Designing a minibinder against a Paenibacillus Tyr recombinase domain-containing protein

The surface that the binder covers is a mostly helical face of a Tyr recombinase domain-containing protein from Paenibacillus. It combines hydrophobic side chains with serines and with both acidic and basic residues. The binder, 78 residues long, meets it with its second and third helices.

Target sequence, possibly one domain of the protein: MSRITKDELVLFISDLEKYEDIALLLCTFLGITREELSTLTVNSVLKDDLFLYDRDKTRVFNYNDTSEHQLLRSLLARMNEEEIRNISRNMDERFVRLGELINMKNMTFDYIRASGKEAGTF

Starting binder sequence: GYEEFIRRADALLADIDRLNGDPEIRAQLAQFRADAERKWNNMVAKGVSARGKQMMLDLWVDVLTEFEERFADWLRRQ

Co-folded model of the target and the binder:
């Protein structure tokens, strides 16, 4: 099975209703790691930047690289603290459920992240 | 809707060109507008629901609003 493209990602998220599910797929496609997702809070989300934390490492995620990055900025700005914390909650179970919803067998964090890398988002 | 979004994006590109605006803002906006058009056409072709299309458009309008603010801020610094 070929990797999903940027355009296919948009088709998949257009079928979703919850911002936290859309954000999970989009963050993963853009190369944000499991650990960075698990530490995401409302305080990570600033107007111009997203600060990502991996234990003792911090990086700044630039919203302006591609239209997908800009879309994430718009999405996170619409989300409250609970929704942002929910992005990573039970993510492996949610990837299975989201895959079933969009008819994708074996949709996983690794598959979506690899697709983003092949698409050049990171 | 979508037609108004495209008109707003094209108007901003024209304003940036007319005012010799920031080439980085211009380039990022042009790429965003082109990507949005391609994605919209694909959503229409694939029969995405009215709700799904409207949700994506709402997010894109927010992105465009941010471009408008970035250009306004750039102008104030000149």

All structures and outcomes here are model predictions, and none has been checked by experiment. Each trial makes one substitution in the current lead, meaning the best design so far, and is compared with it.

The first trial is Glu66Gln, in the binder's third helix. The glutamate forms a salt bridge with target Arg73 and rests against it, but also lies near the like charge of target Asp48. Predicted affinity is essentially unchanged. Glutamine still lies against Arg73 and hydrogen-bonds to it, so relief from repulsion may offset the lost salt bridge. The starting design remains the current lead.

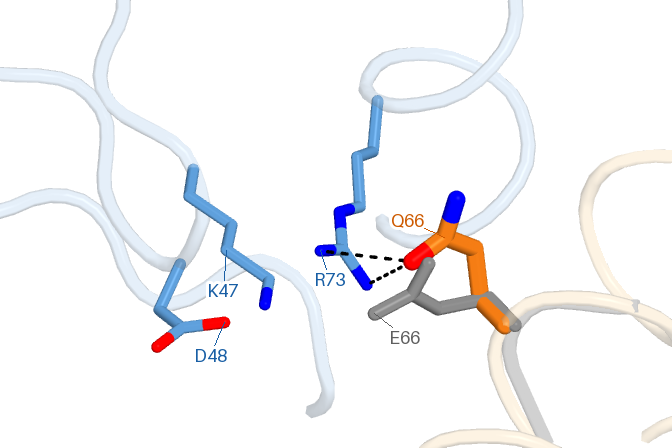
Glu66Gln, with the old side chain in gray, the new one in orange, and target Lys47, Asp48 and Arg73 in blue. These views use one predicted model apiece and draw its polar contacts as dashes; the text counts only contacts that most of the models share.

Arg51Phe, also in the third helix, replaces an arginine that hydrogen-bonds to the backbone of target Ser14 and Leu16. This substitution is expected to reduce affinity and is dropped. The ring leans on target Glu17, and binder Met43 loses contact with target Val10. Exposed backbone carbonyls need hydrogen-bond donors, which phenylalanine lacks, and that probably explains the loss.

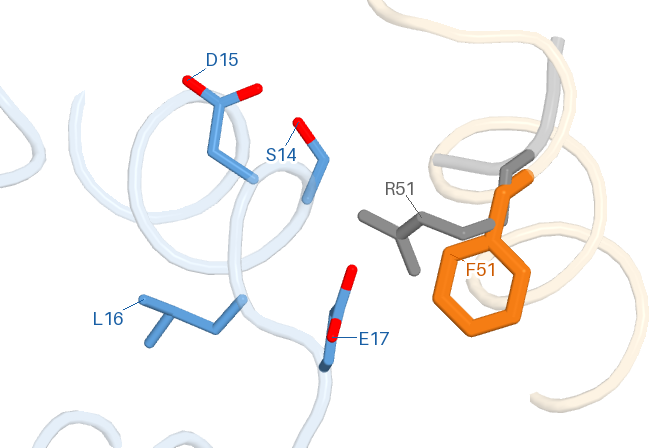
Arg51Phe beside target Ser14, Asp15, Leu16 and Glu17.

Leu59Tyr alters a third-helix residue that nestles against target Leu71, Ser74 and Leu75, with a backbone hydrogen bond to Ser74. Predicted affinity decreases sharply, so leucine stays. The variant cannot be placed reliably on the target, leaving no contacts to interpret. A large ring with a polar tip may simply not fit this largely hydrophobic site.

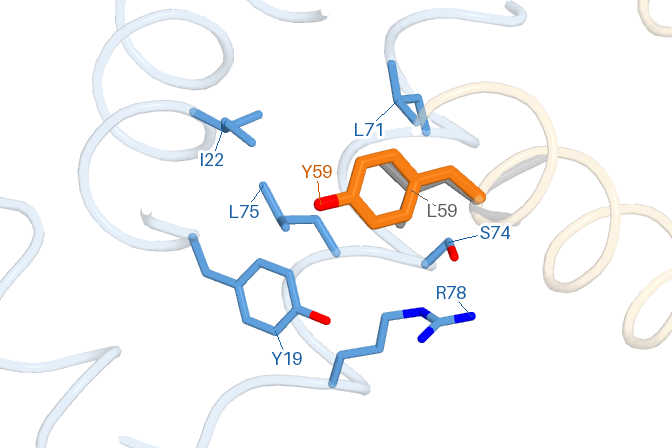
Leu59Tyr among target Tyr19, Ile22, Leu71, Ser74, Leu75 and Arg78.

Leu59Ile changes the same leucine, seated against target Leu71, Ser74 and Leu75, to its isomer. The predicted effect is strongly negative, and the substitution is discarded. Again no dependable binding arrangement emerges. Isoleucine matches leucine in size and hydrophobicity but branches closer to the backbone, so both results at this position suggest a site that is selective for shape.

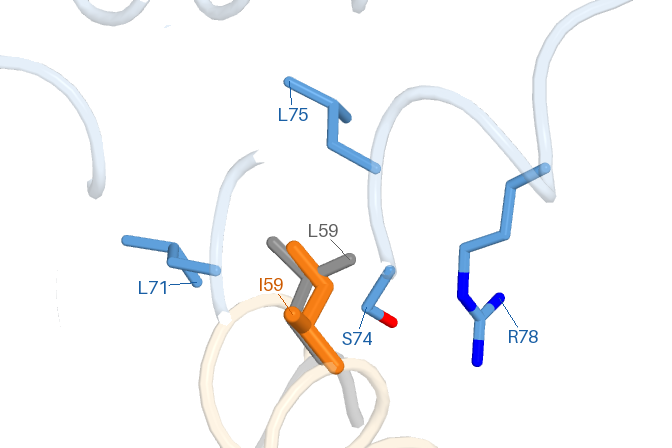
Leu59Ile with target Leu71, Ser74, Leu75 and Arg78.

Glu66Asp shortens the binder side chain that pairs with target Arg73 near Asp48. Predicted affinity holds about level, and the current lead stands. Aspartate keeps the salt bridge but no longer lies along the arginine or crowds Asp48, changes that may cancel.

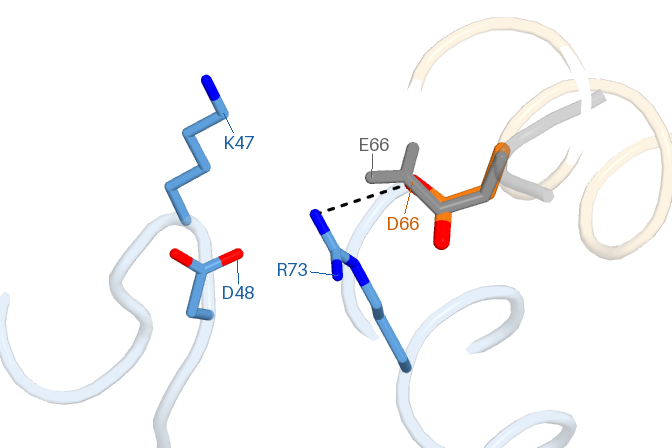
Glu66Asp near target Lys47, Asp48 and Arg73.

Glu66Phe puts an aromatic ring in place of that glutamate, giving up its salt bridge to target Arg73 and its charge near Asp48. The substitution is expected to enhance affinity, and this design becomes the current lead. The ring rests on Arg73. Elsewhere, binder Met55 replaces Met56 against target Ile13, binder Val63 replaces Asp62 in hydrogen bonding to target Ser74, and binder Lys39 loses its hydrogen bond to target Ser67. Since glutamine removes the charge without a predicted gain, the likely benefit is the ring itself, whose face suits arginine's flat, positive end.

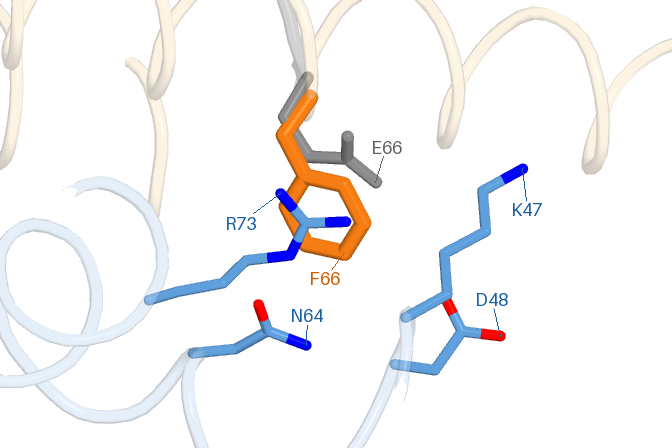
Glu66Phe with target Lys47, Asp48, Asn64 and Arg73.

In the second helix, Arg38Ala removes a salt bridge to target Asp7. The predicted effect is neutral, and arginine is retained. Alanine makes no lasting contact with the target, which suggests that the ion pair contributes little, as is common when water competes for the charges.

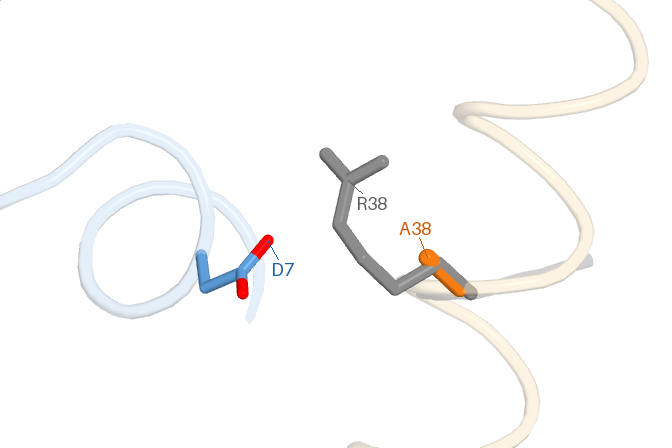
Arg38Ala opposite target Asp7.

Val63Thr adds polarity to a third-helix residue that touches target Gln70 and hydrogen-bonds through its backbone to target Ser74. Affinity is expected to stay much the same, so valine remains. Threonine preserves these contacts and adds hydrogen bonds to Ser74 and the Gln70 backbone. They may only repay the cost of taking its hydroxyl out of water.

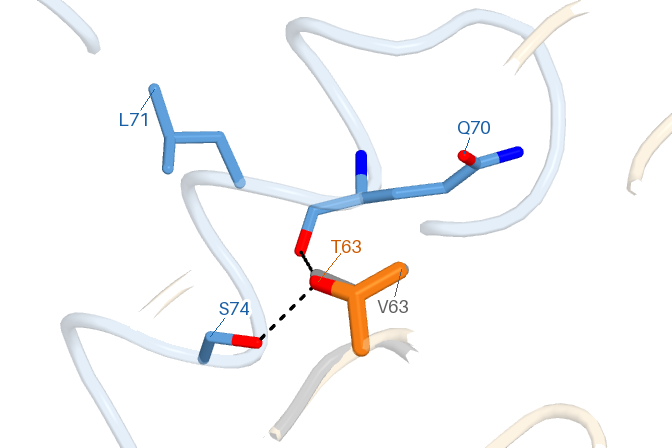
Val63Thr against target Gln70, Leu71 and Ser74.

Phe32Tyr adds a hydroxyl to a second-helix ring that only grazes target Ser67 and Gln70. Predicted affinity decreases, and the substitution is set aside. Tyrosine settles against Ser67, while binder Met56 takes the target Ile13 contact back from Met55. These contacts do not explain the decline.

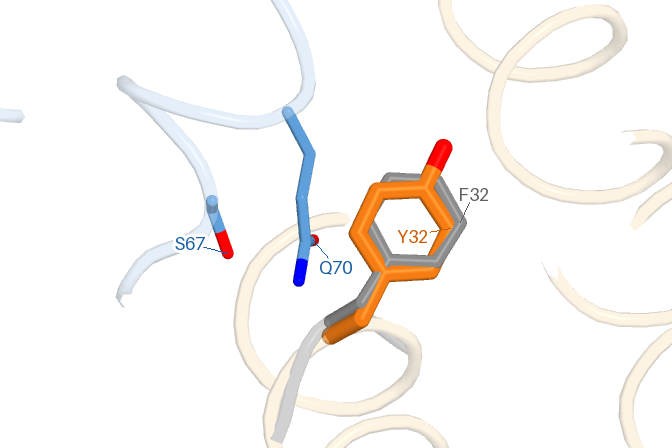
Phe32Tyr near target Ser67 and Gln70.

Glu69Gln neutralizes a third-helix residue with no persistent target contact. There is no appreciable predicted effect, and the current lead is kept. Glutamine also stays clear of the target, though binder Asp62 now touches target Ser74. The charge here seems to matter little.

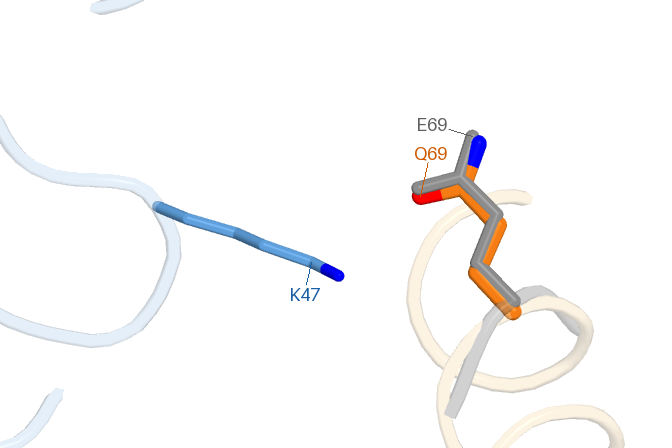
Glu69Gln shown with target Lys47.

Lys39Trp replaces a second-helix lysine that lies against target Val10 and forms a salt bridge with target Glu68. Predicted affinity increases, making this design, with both Trp39 and Phe66, the current lead. Tryptophan spreads over target Val10, Ser67 and Glu68 and hydrogen-bonds to target Asp7. Binder Phe32 now meets Ser67, and binder Met43 and Val48 reach target Ser14. In exchange, binder Arg51, Met55 and Met56 lose contacts with target Ser14, Ile13 and Leu71, respectively. The indole probably suits this mixed patch because it offers both a broad nonpolar face and a hydrogen-bond donor.

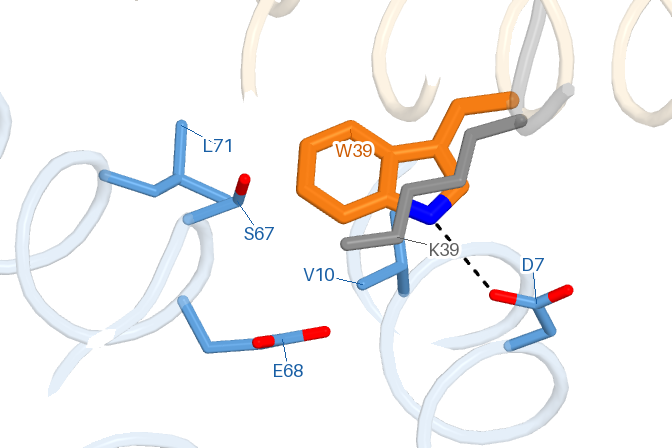
Lys39Trp with target Asp7, Val10, Ser67, Glu68 and Leu71.

Trp60Phe shrinks a third-helix ring that just brushes target Leu71. Predicted affinity hardly moves, so tryptophan stays. Phenylalanine contacts Leu71, as binder Phe32 and Trp39 now do, but binder Leu59 loses that contact. Packing appears to be redistributed with no net benefit.

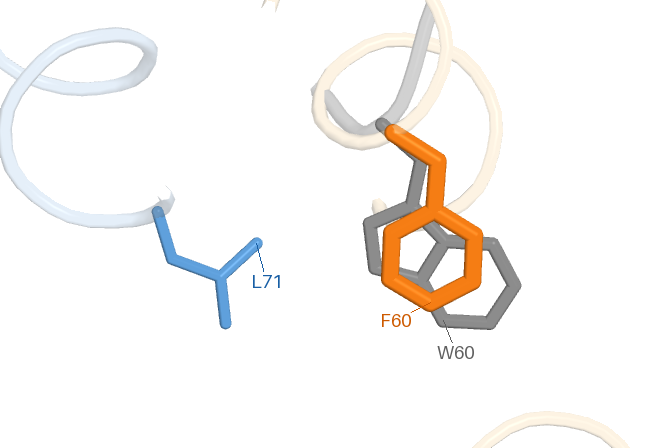
Trp60Phe beside target Leu71.

Met56Leu changes a third-helix residue that now rests on target Ser14. The predicted effect is negligible, and methionine is kept. Leucine makes the same contact, with some reshuffling around binder Trp39, Val48 and Arg51. Either medium-sized hydrophobic side chain seems adequate.

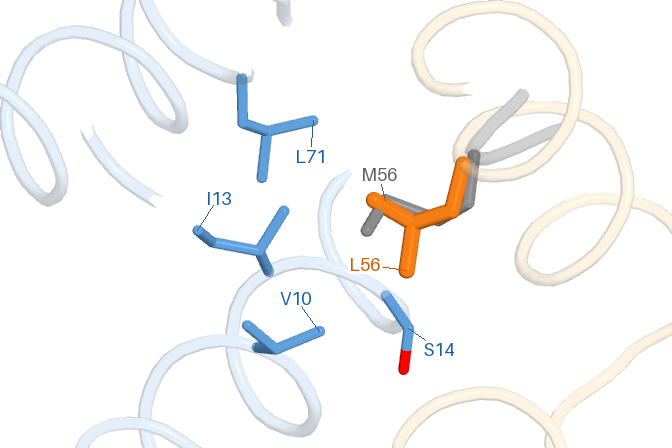
Met56Leu near target Val10, Ile13, Ser14 and Leu71.

Asp73Glu lengthens an acidic residue in the binder's third helix that has no regular target partner. Affinity is expected to remain similar, and the current lead is unchanged. Glutamate finds no partner either, presumably because the position lies outside the interface.

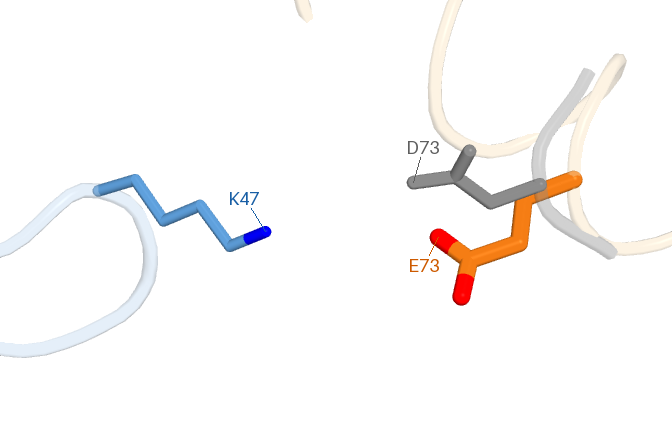
Asp73Glu shown with target Lys47.

Ser49Val falls in the loop between the binder's second and third helices, where serine lightly touches target Asp15. The predicted effect is about nil, and serine stays. Valine has no stable target contact. Binder Lys46 and Arg51 gain salt bridges to target Asp15 and Glu17, respectively, but these apparently add little overall.

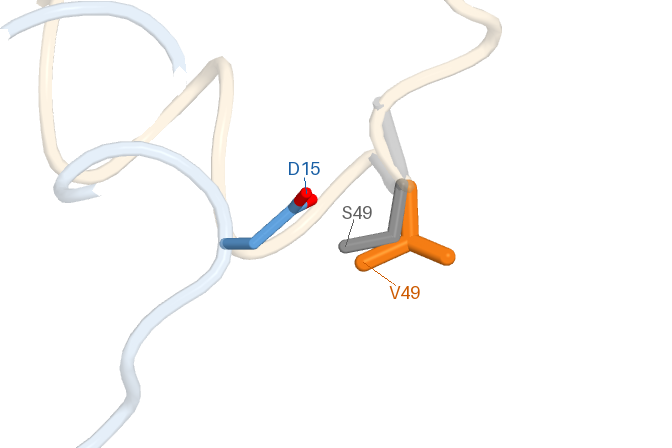
Ser49Val near target Asp15.

Lys46Met removes the charge from a second-helix side chain lying against target Leu11. Predicted affinity is comparable, and the substitution is not carried forward. Methionine covers the same leucine, suggesting that the hydrocarbon portion of lysine already does the job.

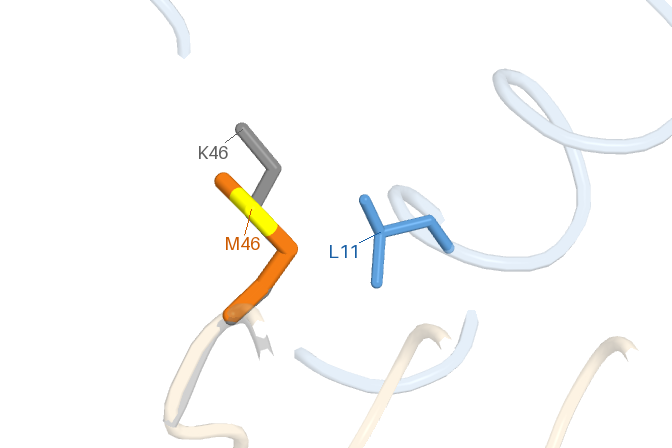
Lys46Met against target Leu11.

Phe66His exchanges the binder ring resting on target Arg73 for a smaller, polar one. The predicted effect is neutral, leaving phenylalanine in place. Histidine touches target Lys47 and Arg73 and hydrogen-bonds to target Asp48 and Arg73. That it matches phenylalanine, whereas glutamine and aspartate only match glutamate, supports the inference that a flat ring is what helps here.

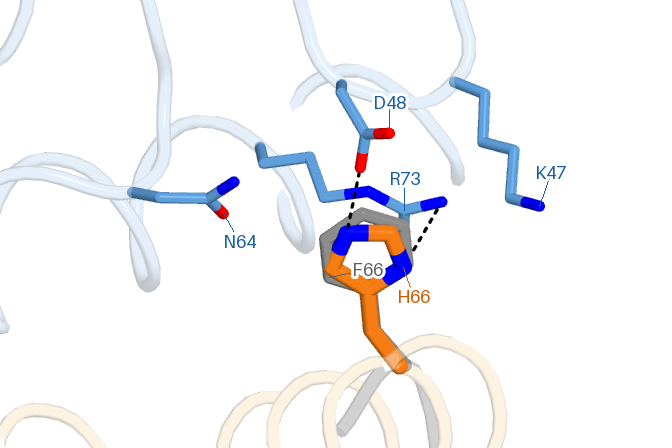
Phe66His with target Lys47, Asp48, Asn64 and Arg73.

Arg38Asn replaces the binder arginine that lies against target Asp7 and forms a salt bridge with it. Predicted affinity stays roughly where it is, and so does the current lead. Asparagine hydrogen-bonds to Asp7, while binder Trp39 loses contact with target Glu68. Together with the alanine result, this suggests a tolerant position.

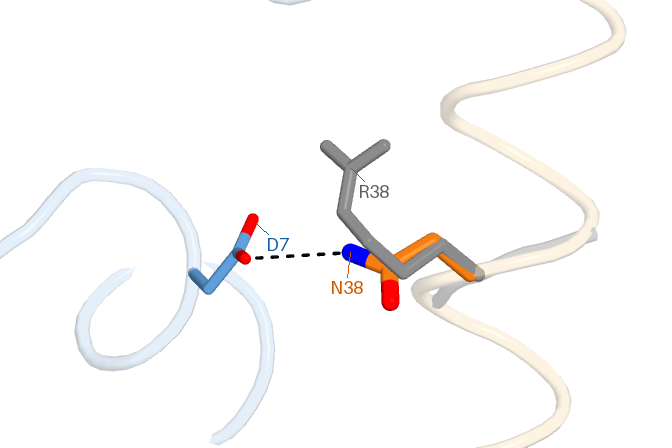
Arg38Asn opposite target Asp7.

Gln31Glu places a negative charge on a second-helix residue that skims target Ser67. No meaningful change in affinity is expected, and glutamine is retained. Glutamate only grazes target Lys6, Thr66 and Ser67. Lys6 gains a salt bridge with binder Asp35 but also comes near the like charge of binder Arg38, so the effects may balance.

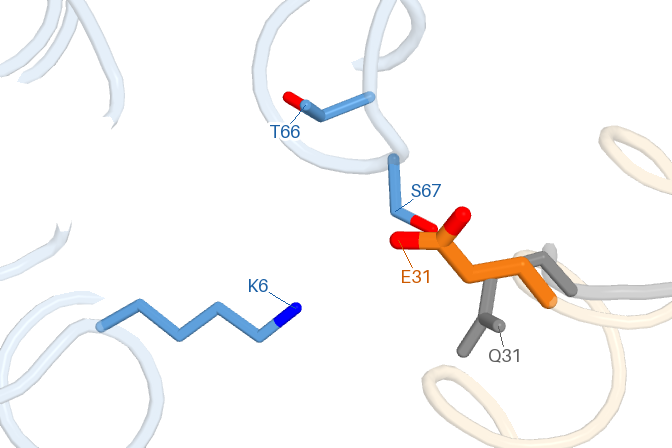
Gln31Glu near target Lys6, Thr66 and Ser67.

The best design overall carries Lys39Trp and Glu66Phe. Its predicted affinity is much higher than that of the starting design, and its interface is modelled with confidence.

Final binder sequence: GYEEFIRRADALLADIDRLNGDPEIRAQLAQFRADAERWWNNMVAKGVSARGKQMMLDLWVDVLTFFEERFADWLRRQ

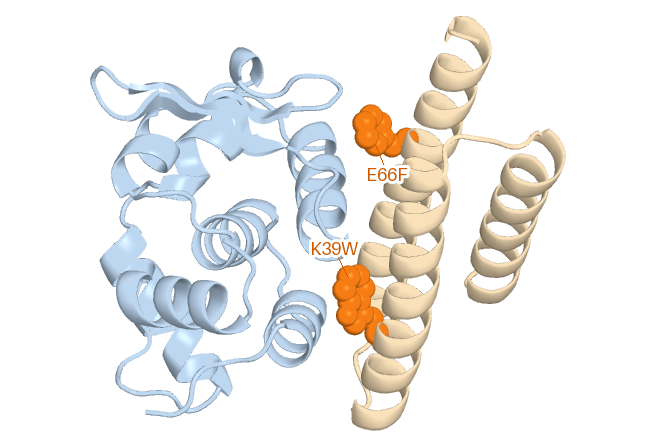
The final complex, with the target in pale blue, the binder in pale orange, and the side chains that differ from the start as orange spheres.

For this target, the predictions favor leucine at binder position 59, fitted against target Leu71, Ser74 and Leu75, and arginine at binder position 51, donating hydrogen bonds to the backbone around target Leu16. They favor tryptophan at binder position 39, across target Val10, Ser67 and Glu68 and within reach of Asp7, and a ring at binder position 66, either phenylalanine or histidine, against target Arg73. Supporting contacts are more flexible: binder position 46 accepts lysine or methionine, 56 methionine or leucine, and 63 valine or threonine.

The predictions argue against tyrosine or isoleucine at binder position 59, phenylalanine at 51, and tyrosine at 32. They give little reason to tune peripheral charges or add hydrogen bonds for their own sake, and instead favor side chains whose shape fits the target surface, even at the price of a salt bridge.